Interviewer: The target is a fibronectin type-III domain-containing protein from Geobacteraceae, possibly just one domain of it: MPKPKTAFPRNVFELLTLARRVKESVFNSPHYQQRSAEFEQDLQRLSEGVDRLQKARDESQTRDTLKIAFRDKTRDEVCVILGRIAKHVELAARSDLAVLQSSGFELIAQVKAKRPLSSQPLPAPALTVKHGRVSGTLVANAKPVPGAASYEFRITDSDPTISENFRPFGTFAHGTHITIPDRTPGRTYSVIARCIGTAGPGAWSSPFTLMSL

The starting design is a 67-residue minibinder: DEEEEEEEAFEKFKRAFLDQLETGPLEELYEDFLEIMKDFEFSEKHIERFKEHYKKVKELEEELKKQ

Folding the sequences together gives this model.
């Protein structure tokens, strides 16, 4: 029942690491030495894709918008190739765990629940706000809460005891290291956060108050 | 259970770090996350595990640069 995980990392650092591990593992494993022509072709495509993605990553370090778009397109191409290789691995392994483990892919156990769903609203997350490294930037942090799918942040430069003063800032899959830019130095801001889960929005945190610098 | 909840929070914290690796200098991101761990009172065990995780990420980054 185990099979290769095909929800590949979206960030290029992790994807390159995975792709290189898979390429090397499949080439070196005694379990994958007899490969179909299609499997061999996809491994060649992976090798070429990894080289292109590495180069695209290096060239995107300048933050040029076109180079970033090209890097992301190349990432998506590598993901497609890895998906095809995962299928070849699954077929070759015939559910043999040792063969699957030798592929370099992470494996999926059948039906793994993260946490039982609850009908109760999620608790308020612990919240801190700190100064960012650039003037006028705040960094908000909500401690992860089990069962949260996303985190909603609101901010005000007015009286934080009045809930209507808070304006939406954003909703994010991770509540850690949320950059809030373009704040006025010398002005005091208050931030609140809540979790959003399958039972809907949870409780708001207490406001965290900080003067922008 | 509180122990299970704290472990799940730590694993999600590590996931958030990994998802942000390409947003700026690696060492600055690490320092920011380490400070957040202290603010949220993660145990010394979790702090040490995060430092070990960072060392592995740094080693892999250096390997990628050599290729």
């Amino acid at each position: 029942m185990p099979k290769p995980k095909t929800a590949f990392p979206r960030n290029v650092f992790e994807l390159l690491t995975l792709a290189r591990r898979v390429k090397e593992s499949v080439f070196n494993s005694p379990h994958y030495q007899q490969r179909s022509a299609e499997f061999e072709q996809d491994l060649q495509r992976l090798s070429e894709g990894v080289d292109r993605l590495q180069k695209a990553r290096d060239e995107s370090q300048t933050r040029d918008t076109l180079k970033i778009a090209f890097r992301d397109k190349t990432r998506d191409e590598v993901c497609v190739i890895l998906g095809r290789i995962a299928k070849h691995v699954e077929l070759a392994a015939r559910s043999d765990l040792a063969v699957l483990q030798s592929s370099g892919f992470e494996l999926i156990a059948q039906v793994k629940a993260k946490r039982p769903l609850s009908s109760q609203p999620l608790p308020a997350p612990a919240l801190t706000v700190k100064h960012g490294r650039v003037s006028g930037t705040l960094v908000a942090n909500a401690k992860p809460v089990p069962g949260a799918a996303s985190y909603e942040f609101r901010i005000t430069d007015s009286d934080p005891t009045i809930s209507e003063n808070f304006r939406p800032f954003g909703t994010f899959a991770h509540g850690t290291h949320i950059t809030i830019p373009d704040r006025t130095p010398g002005r005091t801001y208050s931030v609140i956060a809540r979790c959003i889960g399958t039972a809907g929005p949870g409780a708001w945190s207490s406001p965290f108050t900080l003067m922008s610098l | 259970d509180e122990e299970e909840e704290e472990e799940e929070a730590f694993e999600k914290f590590k996931r958030a770090f990994l998802d942000q690796l390409e947003t700026g200098p690696l060492e600055e991101l690490y320092e920011d996350f380490l400070e957040i761990m202290k603010d949220f009172e993660f145990s010394e065990k979790h702090i040490e595990r995060f430092k070990e995780h960072y060392k592995k990420v740094k080693e892999l980054e250096e390997e990628l640069k050599k290729q």

Where do they meet?

Designer: The binder's first helix follows the target's Lys143 to Pro146 loop and passes His174. Its second helix lies against target residues Lys130, Arg133, Asn141, Thr176 and His177, and its third covers the target helix bearing Phe13 and Arg20. All structures and outcomes here are computed, not measured. Each variant makes replacements in the template, the best binder so far.

Interviewer: Take E5R, F13Y, F40W and L64Y. On the target, the old residues touch Pro146, Thr176, the patch around Asn141, and the Phe13 helix, respectively. Is predicted binding tighter or looser?

Designer: Looser. The pose shifts, the tryptophan misses target Ala126 to Thr128, and binder Tyr64 loses the helix. Binder Arg5 also nears the like charge of target Arg115, so poorer packing and repulsion may both contribute.

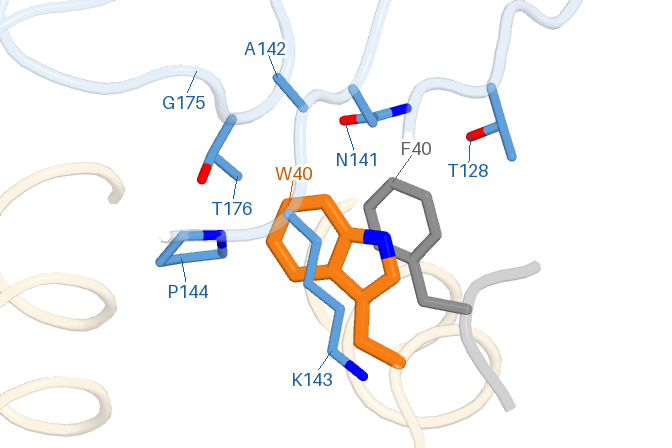
F40W is shown by target Asn141 and Lys143, with the old side chain gray, the new one orange and target residues blue. Only one of the repeated predictions is pictured each time, with dashes for its possible hydrogen bonds; the text follows the consensus of the predictions, so the two can differ.

Interviewer: Binder Phe13 touches target Thr176, and binder Gln20 hydrogen-bonds to target Thr176 and His177. Is F13I with Q20F an improvement?

Designer: No, a predicted step backward. The isoleucine contacts target Pro144 instead, and the new ring rests on target His174 and His177. Position 13 may prefer an aromatic side chain, or position 20 may dislike bulk.

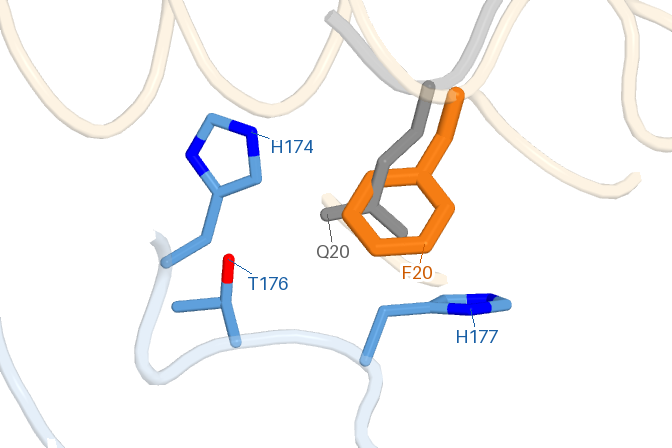
Q20F is shown beside target His174, Thr176 and His177.

Interviewer: Binder Ile36 contacts target Asn141 and Thr176, while binder Phe40 spans target Ala126 to Thr128 and Asn141 to Lys143. Would ordering I36F with F40W give me a better binder?

Designer: No, a far worse one is predicted. No reliable pose emerges, so I can only suspect that enlarging side chains a helical turn apart crowds this patch.

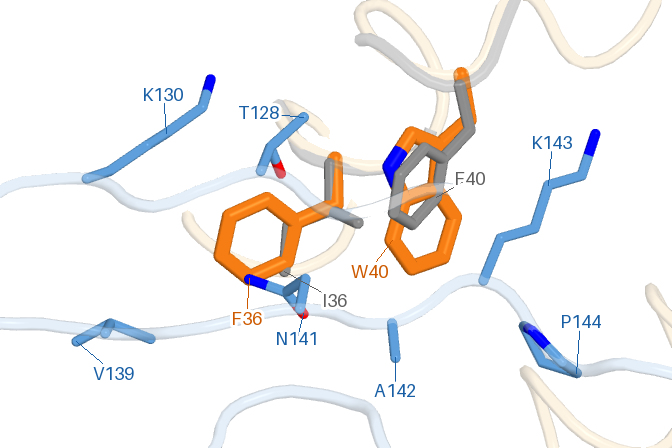
I36F and F40W are shown near target Thr128, Asn141 and Lys143.

Interviewer: Binder Glu5 touches target Pro146, and binder Asp32 pairs with target Arg133 and hydrogen-bonds to His177. Do E5L and D32V tighten or loosen binding?

Designer: They are predicted to loosen it. Leucine keeps the proline contact, but valine offers only packing against the histidine, and binder Glu28 also lets go of target Arg133. Losing those charge pairs is the likely cost.

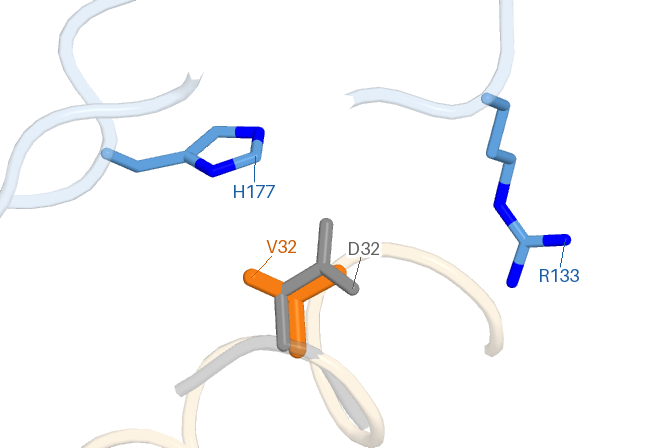
D32V is shown with target Arg133 and His177.

Interviewer: A9M and A16G replace alanines resting on target Pro144 and His174. Is that an improvement?

Designer: No, it's computed to be on par. Methionine adds packing against target Lys143, but that lysine loses its salt bridge to binder Glu6, and glycine hardly reaches the histidine. Gains and losses may cancel.

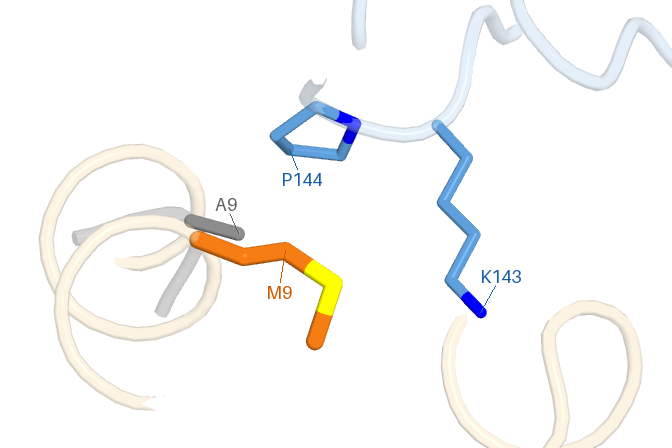
A9M is shown beside target Lys143 and Pro144.

Interviewer: Binder Lys12 touches target Pro144 and hydrogen-bonds to the Val145 backbone. Binder Phe33 lies against target Thr176 and His177. Would K12Q with F33Y be a better binder to order?

Designer: Yes, it's predicted to be better and becomes the template. Both keep their contacts and add hydrogen bonds, glutamine to target Tyr151 and tyrosine to target Thr176. Binder Glu8 also bonds to the backbone of target Gly147. A better polar fit probably helps, though neither replacement can take sole credit.

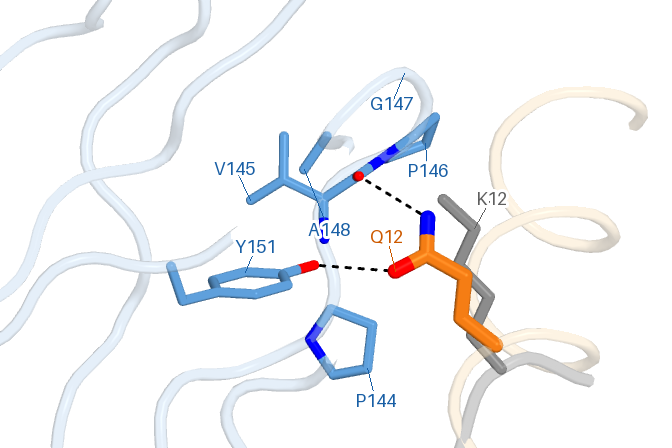
K12Q is shown with target Pro144, Val145 and Tyr151.

Interviewer: Y33T replaces that tyrosine on target Thr176 and His177, and F40M the ring spanning target Ala126 and Asn141. Tighter or looser?

Designer: Far looser, as modelled. Threonine hydrogen-bonds to target His177, but binder Gln20 and Asp32 lose hydrogen bonds to that loop. Methionine misses target Ala126 and Thr128, suggesting that a flexible chain covers this patch less well than a flat ring.

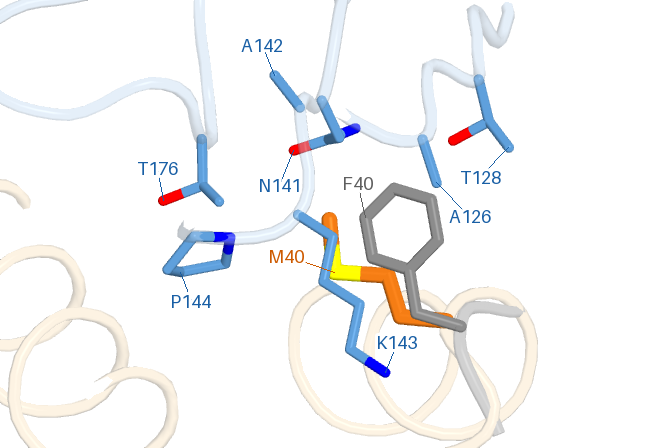
F40M is shown among target Ala126, Thr128 and Asn141.

Interviewer: Consider A9P, R15E, F40R and E61D. The alanine touches target Pro144 and Pro146, and the phenylalanine the Asn141 patch. The arginine and glutamate pair with target Glu14 and Arg57. An improvement?

Designer: No, a large predicted step backward, without a trustworthy pose. Proline could disrupt the helix, binder Glu15 could repel target Glu14, and arginine brings charge to a packing site, but these are guesses.

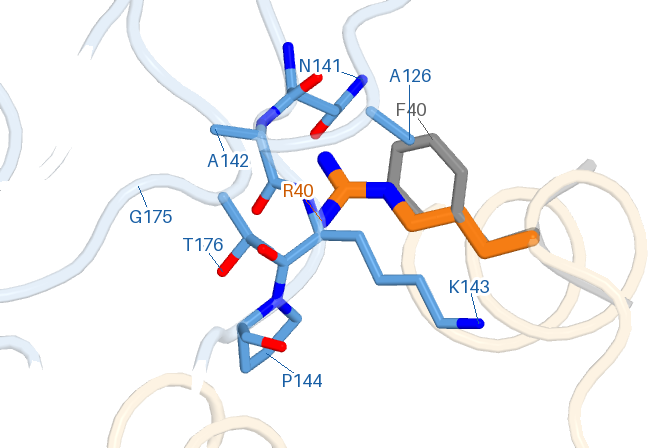
F40R is shown near target Asn141 and Lys143, with the variant laid onto the template's pose.

Interviewer: Binder Ala9 sits on those same prolines, and binder Gln20 bonds to the backbone of target Thr176 and His177. Would ordering A9M with Q20T get me a better binder?

Designer: Yes, by prediction, and both enter the template. Methionine spans target Lys143, Pro144 and Pro146, while threonine only grazes its loop. Binder Glu22 gains a salt bridge to target Arg71, and binder Tyr33 loses its hydrogen bond. Broader packing may help, but A9M was neutral alongside A16G, so context seems to matter.

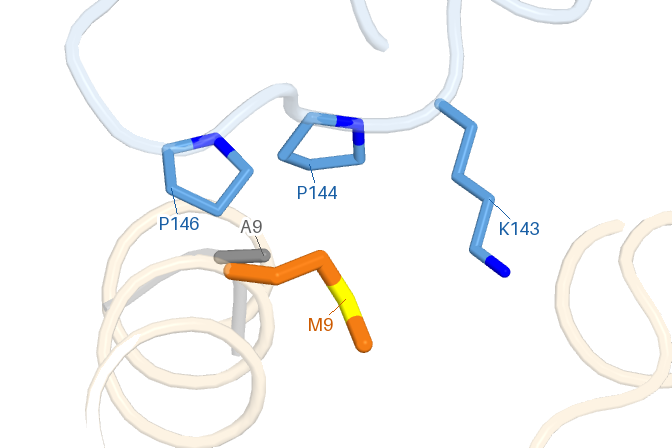
A9M is shown with target Lys143, Pro144 and Pro146.

Interviewer: Now E5L, D19F, E22Q and L64S. On the target, the old residues respectively touch Pro146, lie on His174 near Glu14, pair with Arg57 and Arg71, and cover Phe13, Leu16 and Arg20. Tighter or looser?

Designer: Neither; predicted affinity matches the template's. Leucine and phenylalanine keep the packing at their positions, while glutamine and serine make no lasting contact. Removing a negative charge near target Glu14 may offset the losses.

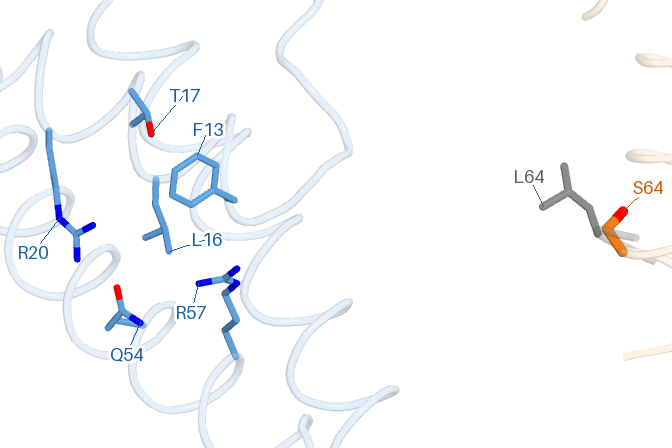
L64S is shown near target Phe13, Leu16 and Arg20.

Interviewer: Binder Phe13 touches target Pro144 and Thr176, and binder Phe40 still covers the target's Asn141 patch. Is F13Y with F40N an improvement?

Designer: No, it's computed to be far worse. Tyrosine keeps both contacts, but asparagine merely brushes target Lys143, and binder Glu8 and Met9 leave target Pro146. A small polar side chain probably cannot replace the ring's packing.

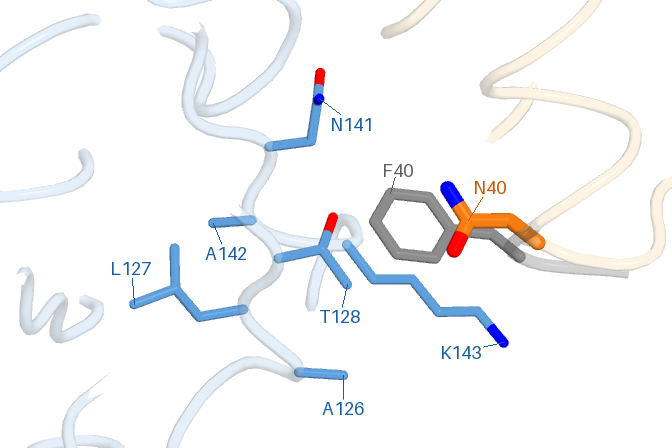
F40N is shown among target Ala126, Asn141 and Lys143.

Interviewer: Binder Glu22 pairs with target Arg57 and Arg71, while binder Glu61 pairs with target Arg57 and touches target Phe13. Would E22D with E61L be a better binder to order?

Designer: No, a worse one is expected. The pose shifts, aspartate has no stable partner, and leucine only skims target Leu91. The glutamates' reach and charge may help position the binder.

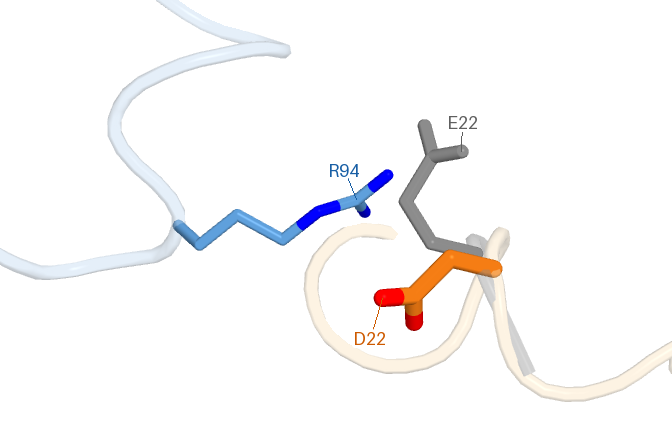
E22D is shown with target Arg94, with the old binder laid onto the new pose.

Interviewer: Binder Leu18 touches target Glu14 and bonds through its backbone to target Asn11. Binder Glu28 pairs with target Arg133. Is L18N with E28Y tighter or looser?

Designer: Looser, in the prediction. Asparagine scarcely contacts target Asn11, and binder Arg15 loses target Glu14. Tyrosine stays against target Arg133 but cannot form a salt bridge. Either replacement could be responsible.

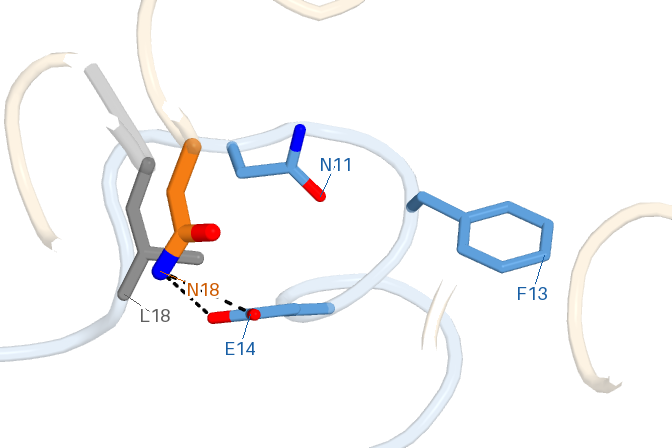
L18N is shown beside target Asn11, Phe13 and Glu14.

Interviewer: F40M and L64D replace the ring on the target's Asn141 patch and the leucine on its Phe13 helix. An improvement?

Designer: No, a large step backward in modelled binding. Methionine again misses target Ala126 and Thr128. Aspartate forms a salt bridge with target Arg57, which apparently cannot repay the packing lost at both sites.

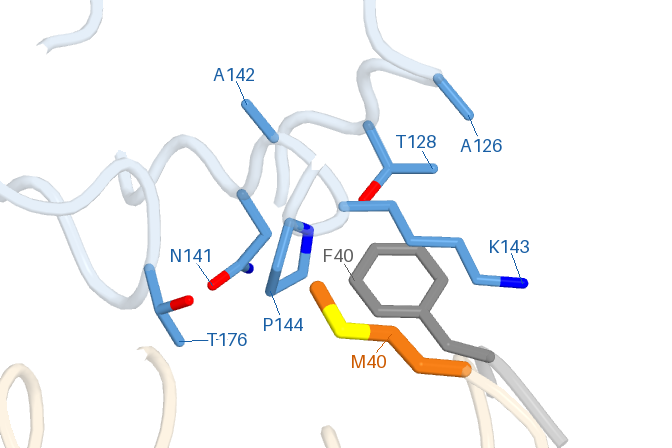
F40M is shown with target Asn141, Lys143 and Pro144.

Interviewer: Suppose I order F40M, at that same patch, with Y33F, where the tyrosine rests on target Thr176 and His177. A better binder?

Designer: No, it's predicted to be worse. Phenylalanine preserves the tyrosine's packing, whereas methionine gives up target Ala126, Thr128 and Ala142 and picks up Pro144. That points toward position 40 without isolating it.

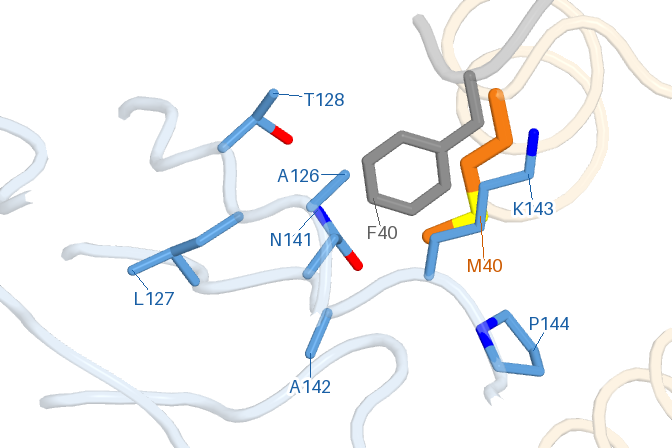
F40M is shown near target Ala126, Thr128 and Ala142.

Interviewer: Binder Glu4 hardly reaches target Arg115, and binder Phe13 lies on target Pro144 and Thr176. Is E4I with F13Y tighter or looser?

Designer: Neither; computed affinity is about the same, and so are the contacts. The added hydroxyl seems tolerated, suggesting that earlier variants containing F13Y suffered from their other replacements.

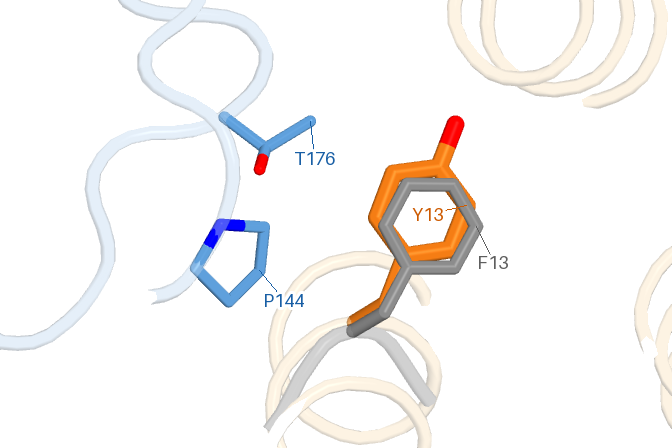
F13Y is shown beside target Pro144 and Thr176.

Interviewer: Take E5L, A16G, Y33T and K65R. The glutamate touches target Pro146, the alanine His174, and the tyrosine Thr176 and His177, while the lysine has no regular partner. An improvement?

Designer: Yes, a predicted improvement, and all four are kept. Leucine lies against target Arg115 and Pro146, glycine makes only glancing contact, and arginine finds no partner. Threonine hydrogen-bonds to target His177, which gains packing from binder Thr20 and Ile36 but loses binder Asp32. Smaller side chains may let that loop settle differently. E5L, A16G and Y33T each appeared in variants that brought no gain, so the benefit probably depends on their surroundings.

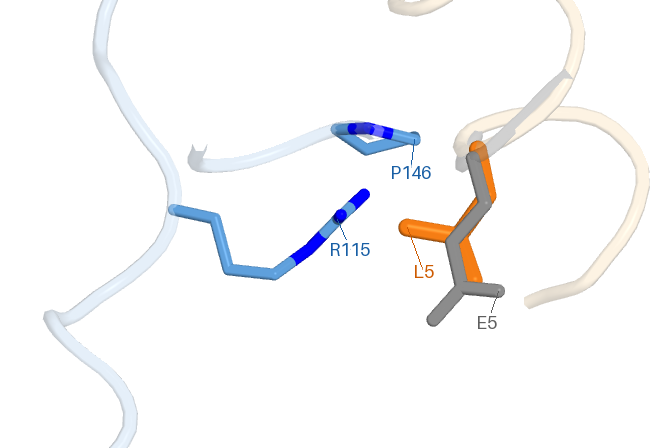
E5L is shown with target Arg115 and Pro146.

Interviewer: Which design is best overall?

Designer: That one, predicted to bind far better than the start. It carries E5L, A9M, K12Q, A16G, Q20T, F33T and K65R: DEEELEEEMFEQFKRGFLDTLETGPLEELYEDTLEIMKDFEFSEKHIERFKEHYKKVKELEEELRKQ

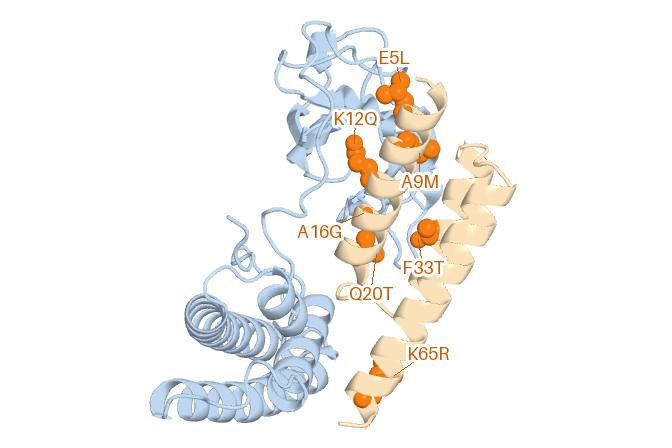
The whole final complex is shown with the target pale blue, the binder pale orange and side chains that differ from the start as orange spheres.

Interviewer: What does this target want from a binder?

Designer: Replacements always came in groups, so single-position preferences are inferences. Most consistently, the predictions favor phenylalanine at binder position 40, spanning the target's Thr128 and Asn141 strands. Every variant with tryptophan, methionine, arginine or asparagine there fared worse.

Along the target's Pro144 loop, they favor hydrophobic side chains at binder positions 5 and 9, hydrogen-bonding glutamine at 12 and an aromatic ring at 13. Near target His177, small polar threonines at binder positions 20 and 33 suit the final combination. Binder Leu21, Val57, Leu60 and Leu64 cover target Phe13, although one variant tolerated serine at 64.

The predictions also favor keeping binder Leu18 and the charge pairs: binder Arg15 with target Glu14, binder Glu28 and Asp32 with target Arg133, and binder Glu22 and Glu61 with target Arg57. They disfavor variants that strip the acids facing target Arg133, change binder positions 22 and 61 together, or enlarge 36 and 40 together.